# Substitutions in a nanobody against an Amphi-Trp domain

The target was an Amphi-Trp domain-containing protein from Chloroflexota.

Target sequence: MSTKSELNLKGKSVKDQLLAVEEILKSITKTNSVEILTNEELLVKYIPPKAIEMKIKIKFKYKDDVWRITLERE

Starting nanobody, numbered sequentially along the chain: QVQLQQSGGGLVQAGGSLRLSCAASGRTFSDSTVGWFRQAPGKEREFVGGIFGPFRFTTYADSVRGRFTISRDDAKATVYLQMNSLKPEDTAVYYCATSDSDDGELNINDFAIWGQGTQVTVSS

This is the structural model for those sequences.
Amino acid sequence: MSTKSELNLKGKSVKDQLLAVEEILKSITKTNSVEILTNEELLVKYIPPKAIEMKIKIKFKYKDDVWRITLERE
Amino acid sequence: QVQLQQSGGGLVQAGGSLRLSCAASGRTFSDSTVGWFRQAPGKEREFVGGIFGPFRFTTYADSVRGRFTISRDDAKATVYLQMNSLKPEDTAVYYCATSDSDDGELNINDFAIWGQGTQVTVSS
């Protein structure tokens, strides 16, 4: 059984967005996935090295000035 | 099918610099995601940094941020890793790799094509 959740971080401070991402990366299991919405390029640059190290699958889409980042443990 | 040819490694003293090259043959890089990885003896391979897709944004592992820079020359189908302020702990075999994803998403964990590896040795 798996779950999917969406977290809209648009409008939050960069610090709060980074804290949220850190918590998400620690909580991802094989049974859940998270989709993050952000307008902060720093998140787009921050997540890949950590996701790759943690063996978390990551995809990016960019549309209408919003990044959509999907995190899923493979 | 694309092949990746690496060059530019070697021996350097701590604090020095090297530039690694990763050249594609057979096809262009222009919209490809290229990652750099390294593996020290007895350790798992780790991500160093990457340049992603047509947007060309770059990202780096914390251990190299501010010291390493990735750039791309589309005319030469080549991606570079400029390594400055080298430390002995940067000693490793360095690999470039490219993603074969071609849809409207940037799939950065799917590196299917790998270069042959380039030794970098940093002496104290």

All structures and binding effects described here were predicted by computation, and none was measured.

## 1. Mutant N107->R

With N107->R, the predicted association with the target seemed to hold. In the binder's CDR3, N107 had packed against target K59, whereas arginine only grazed K59 and I58. That packing appeared to matter little, and the starting design remained the running best.

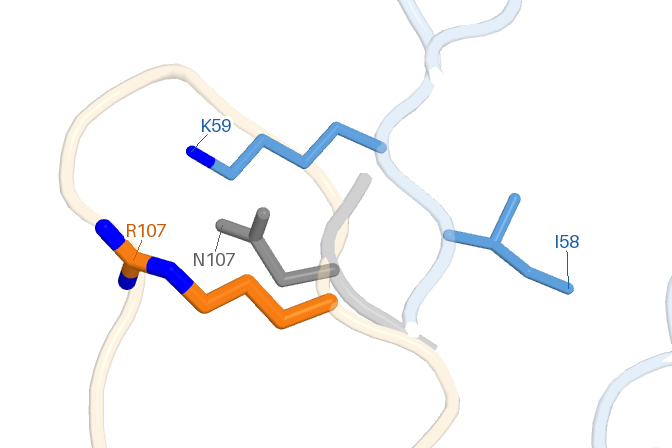
N107->R near target I58 and K59, with the old side chain gray, the new one orange and target residues blue, as in all close-ups. These views use one predicted model apiece and draw its polar contacts as dashes; the text follows the consensus of the predictions, so the two can differ.

## 2. Mutant F55->Y + T59->E + N109->S

Against F55->Y + T59->E + N109->S, the running best was predicted to be the better binder. In CDR2, F55 had packed on target Y62 and W67, while T59 had hydrogen-bonded to the backbone of target K45 and rested on K45, P48 and P49. In CDR3, N109 had bonded to the target I58 backbone. The mutant could not be placed reliably and was dropped, with no single substitution identifiable as the cause.

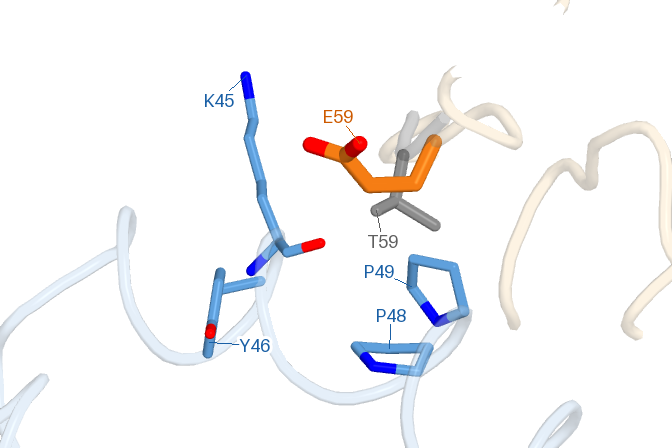
T59->E beside target K45, Y46, P48 and P49.

## 3. Mutant D110->E

D110->E had no predicted effect on binding. The longer acid turned a marginal CDR3 contact with target K57 into a salt bridge, while binder T59 lost its packing on target K45. Exposed salt bridges often add little, because water competes for both charges. The substitution was not kept.

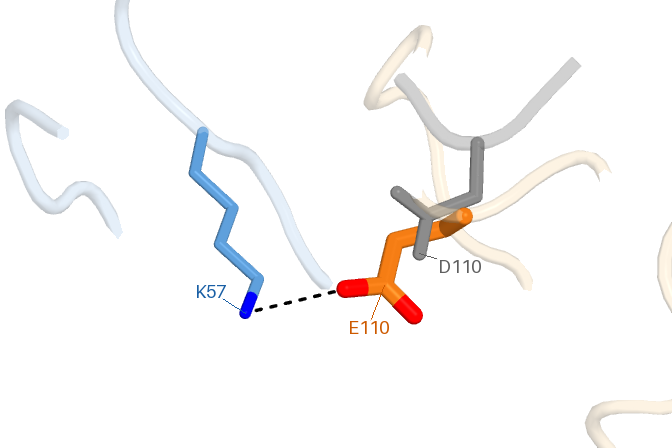
D110->E beside target K57.

## 4. Mutant N107->Y

With N107->Y, the binder was expected to bind just as before. Tyrosine retained the packing on target K59 and extended it to K57. As with arginine, the result suggested that this position was insensitive to its side chain, and N107 stayed.

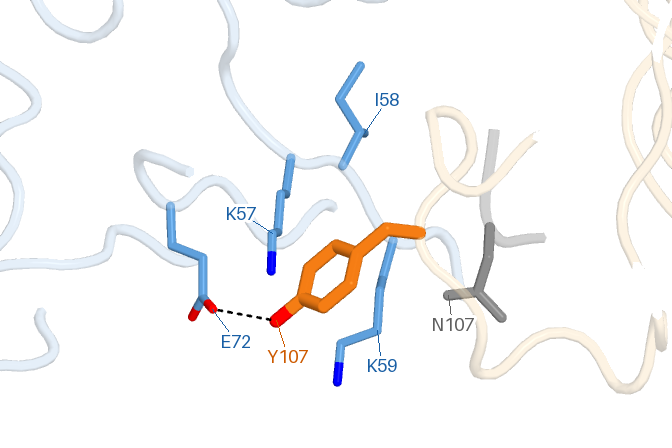
N107->Y among target K57, I58, K59 and E72.

## 5. Mutant T58->N

T58->N was modeled next and appeared to leave binding unaffected. Both threonine and asparagine at this CDR2 position made only glancing contact with target K45, so there was little to gain or lose. The running best was unchanged.

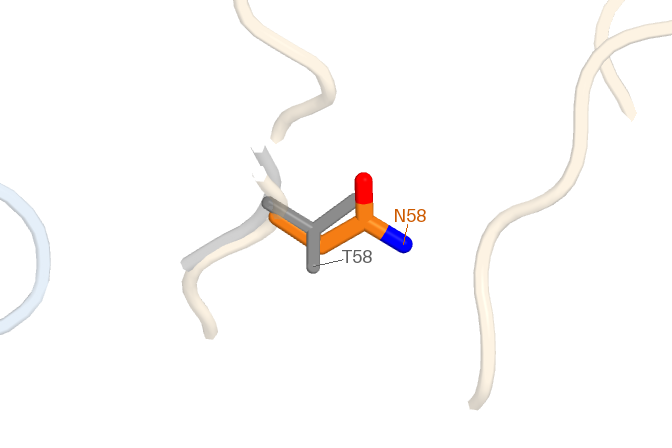
T58->N, with no target residue close enough to be drawn.

## 6. Mutant I108->D

With I108->D, the predicted association deteriorated. Binder I108, in CDR3, had packed on target P48, I58 and F60, a nonpolar patch between helix and strand. The mutant had no dependable pose, plausibly because burying a charge there would be costly. Isoleucine was retained.

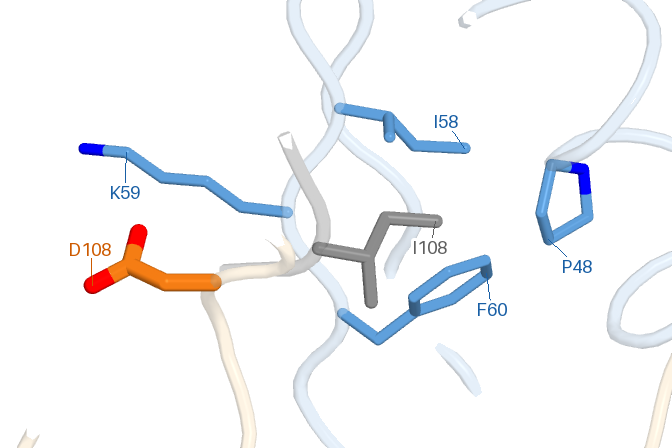
I108->D laid onto the earlier design's pose, with target P48, I58, K59 and F60.

## 7. Mutant T59->D

The running best was predicted to remain the better binder when compared with T59->D. Threonine had combined a hydrogen bond to the target K45 backbone with packing on K45, P48 and P49, and the discarded aspartate mutant gave no trustworthy pose. An acid probably suited this partly nonpolar surface poorly, which could also account for mutant 2.

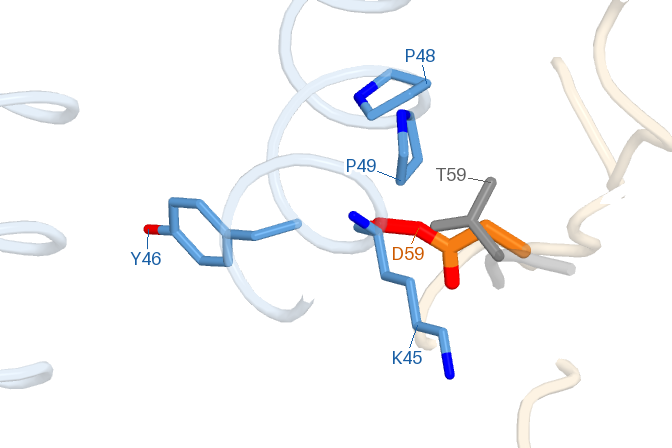
T59->D beside target K45, Y46, P48 and P49.

## 8. Mutant F52->W + F55->R + F57->I

F52->W + F55->R + F57->I was predicted to be favorable for binding. Within CDR2, W52 packed on target P48, which phenylalanine had scarcely reached. R55 preserved the packing on target Y62 and W67, hydrogen-bonded to Y62 and formed a salt bridge with E41. I57 kept the contacts with target V44, K45 and W67 and added E41.

Framework D62 lost its salt bridge to target K50. Arginine's long stem and charged tip plausibly suited an aromatic surface bordered by an acid, but the individual contributions were not separated. This mutant became the running best.

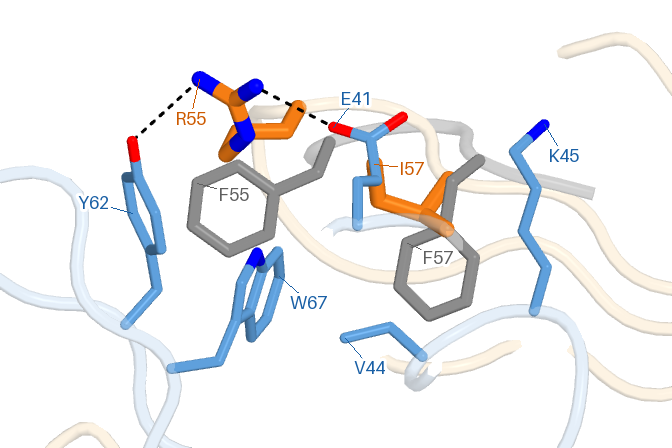
F57->I and F55->R among target E41, V44, K45, Y62 and W67.

## 9. Mutant R55->K + G104->Y + L106->I

With R55->K + G104->Y + L106->I, the binder was expected to bind about as avidly as before. K55 still packed on target Y62 and W67 but lacked arginine's salt bridge and hydrogen bond. In CDR3, Y104 only brushed the target, and I106 kept the main-chain hydrogen bond with target F60 while adding packing there. Framework F47 lost contact with target P49. Gains and losses may have canceled, and none of the substitutions was kept.

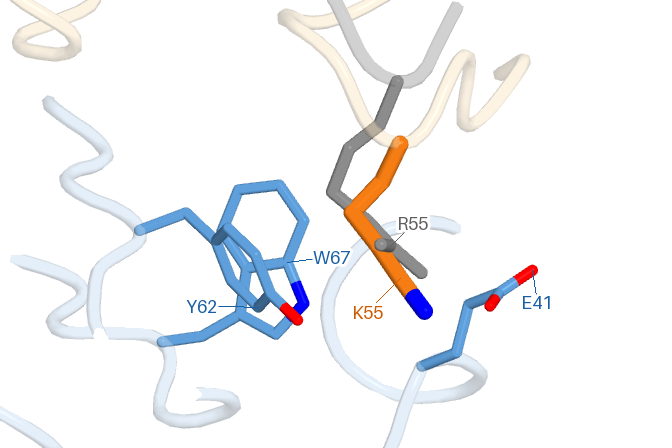
R55->K beside target E41, Y62 and W67.

## 10. Mutant I108->L

In the model, I108->L appeared to leave binding unchanged. Leucine reproduced both the packing on target P48, I58 and F60 and the main-chain hydrogen bond with I58. The patch seemed to accept either aliphatic shape, and I108 stayed.

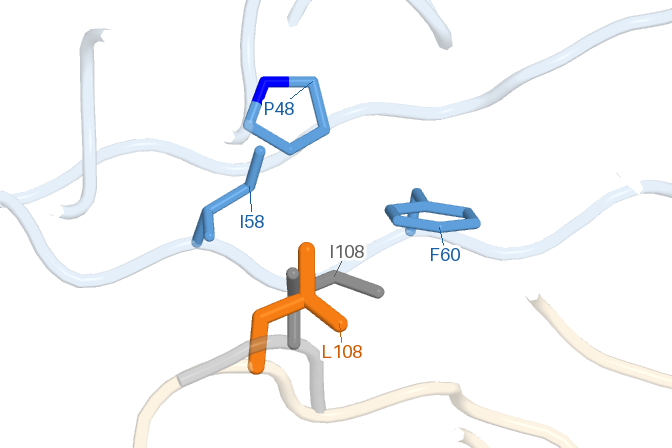
I108->L against target P48, I58 and F60.

## 11. Mutant L106->Y

With L106->Y, the predicted association improved. Leucine had contributed a main-chain hydrogen bond with target F60, whereas tyrosine packed on target P48, I52 and F60. The pose shifted, and binder G104 now bonded to the F60 backbone. Binder W52 moved from target P48 to K61 and W67, and binder N107 left target K59.

The larger ring may have covered the nonpolar patch better, although the rearrangement could also have contributed. Y106 was carried forward.

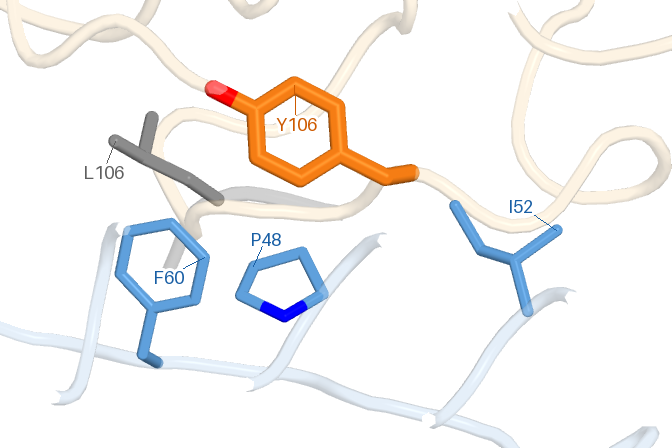
L106->Y with target P48, I52 and F60, the old binder laid onto the new pose.

## 12. Mutant I57->F

Set against I57->F, the running best was predicted to bind better. The restored phenylalanine added target V44 and K45 to isoleucine's contacts with E41 and W67. However, binder R55 lost its packing on target W67, and binder T59 lost both its hydrogen bond and its packing with target K45. The ring seemed to gain contact at its neighbors' expense, and I57 was retained.

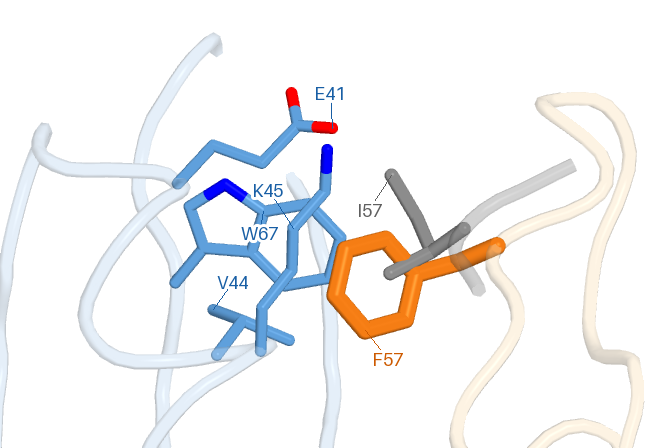
I57->F among target E41, V44, K45 and W67.

## 13. Mutant W52->I

W52->I was favorable for predicted binding. Tryptophan had packed on target F60, K61 and W67, while isoleucine kept only F60. Binder I57 regained target V44, and binder Y106 and N109 formed hydrogen bonds to the backbones of target F60 and I56, respectively. Binder D103 lost its packing on target K61, G104 its bond to target F60, and E105 its salt bridge with target K59.

The smaller side chain may have let the loops settle more closely, though the contacts alone did not establish this. The mutant became the running best.

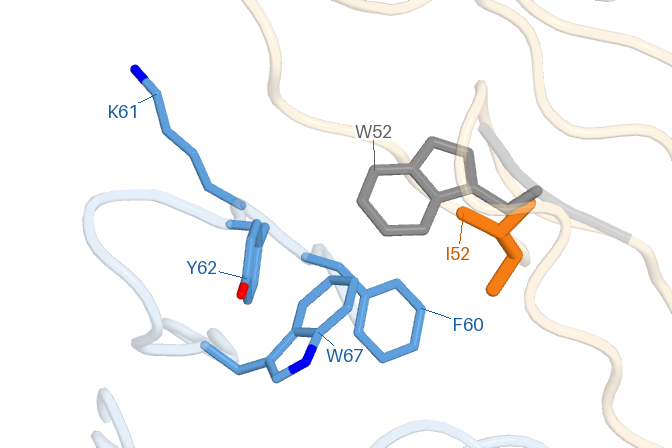
W52->I near target F60, K61, Y62 and W67.

## 14. Mutant T59->M + E105->W + D110->K

With T59->M + E105->W + D110->K, the binder was expected to bind much as before. M59 gave up the hydrogen bond to target K45 but packed on K45, P48 and P49. In CDR3, W105 spread beyond glutamate's contact with target K59 to F60, K61, R68 and T70, while K110 lost aspartate's slight contact with target K57. The broader packing brought no net predicted gain, and the set was not adopted.

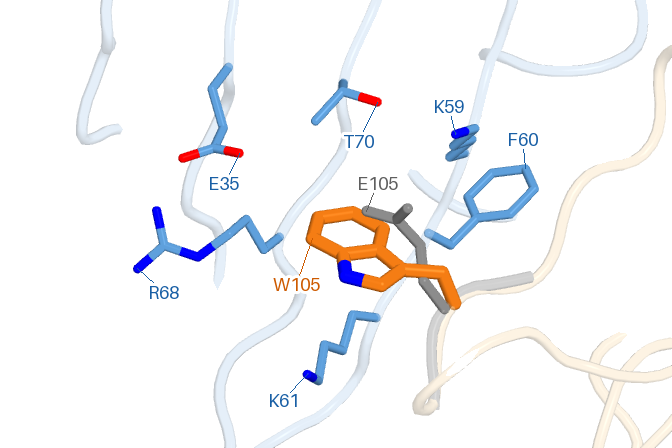
E105->W among target E35, K59, F60, K61, R68 and T70.

## 15. Mutant N109->S

Modeled alone, N109->S appeared to enhance binding. Serine kept the packing on target K57 and the hydrogen bond to the I58 backbone, but lost the bond to I56. Framework E44 and D62 gained salt bridges with target K55 and K50, respectively. A shorter polar side chain may have let the framework approach these lysines. S109 was carried forward, and its success here suggested that the other substitutions had impaired mutant 2.

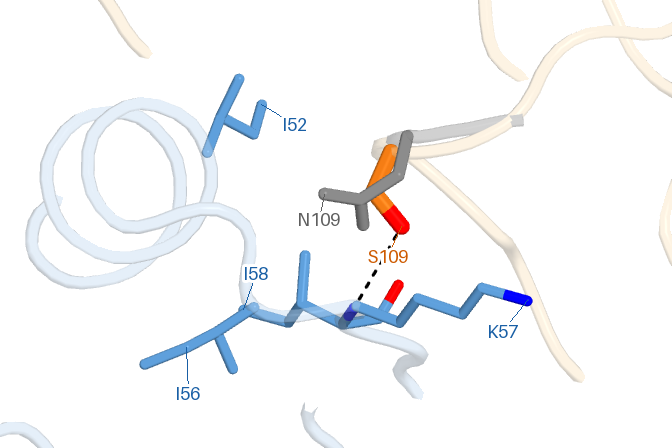
N109->S beside target I52, I56, K57 and I58.

## 16. Mutant I108->Q

With I108->Q, the predicted association deteriorated sharply. Isoleucine had packed on target P48 and F60 and shared a main-chain hydrogen bond with I58, but glutamine made no persistent contact. Binder E44, D103 and E105 also lost interactions with target lysines, and new packing by binder I52 and Y106 did not compensate. Together with the aspartate and leucine results, this suggested a need for a hydrophobic side chain, and I108 stayed.

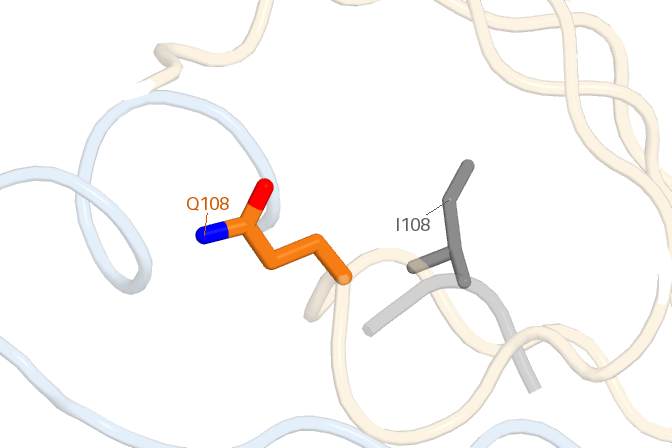
I108->Q with the old binder laid onto the new pose and no target residue close enough to be drawn.

## 17. Mutant N107->S

The running best was predicted to be matched by N107->S. Serine exchanged the packing on target K59 for faint contact with I58 and K59, while binder I108 gained packing on target I52. The position again appeared tolerant, and N107 was retained.

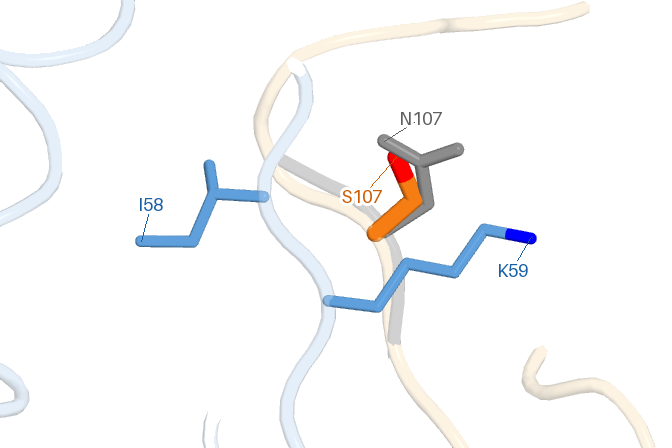
N107->S near target I58 and K59.

## Final design and the target's preferences

The best design was mutant 15, carrying F52->I + F55->R + F57->I + L106->Y + N109->S. It was predicted to bind far better than the starting nanobody, with a confidently modeled interface.

Final sequence: QVQLQQSGGGLVQAGGSLRLSCAASGRTFSDSTVGWFRQAPGKEREFVGGIIGPRRITTYADSVRGRFTISRDDAKATVYLQMNSLKPEDTAVYYCATSDSDDGEYNISDFAIWGQGTQVTVSS

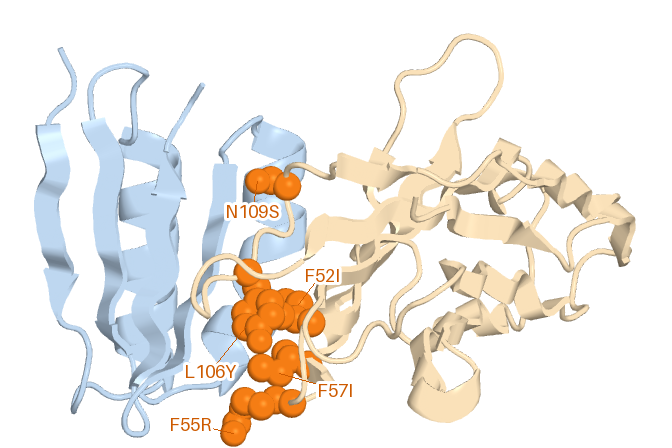
The final complex, with the target pale blue, the binder pale orange and the side chains that differ from the start as orange spheres.

The predictions favored a CDR3 hydrogen-bonded to the target's strand backbone at I58 and F60, with isoleucine or leucine at binder position 108 covering target P48 and F60. They preferred a small polar serine at 109 and tyrosine at 106, although the ring's packing did not persist in the final model.

In CDR2, the predictions favored isoleucine over tryptophan at 52 and over phenylalanine at 57, facing target F60 and the V44/W67 surface, respectively. Binder R55 spanned target E41, Y62 and W67, though its benefit was never isolated, and binder T59 held the target helix at K45 and P48. Around this core, binder E44, D62 and D103 paired with target K55, K50 and K61.

Substitutions at binder positions 58, 107 and 110 offered no predicted gain. The choices to avoid were polar or charged residues at 108, acids at 59, and bulky CDR2 rings at 52 and 57, whose extra contacts did not translate into better predicted binding.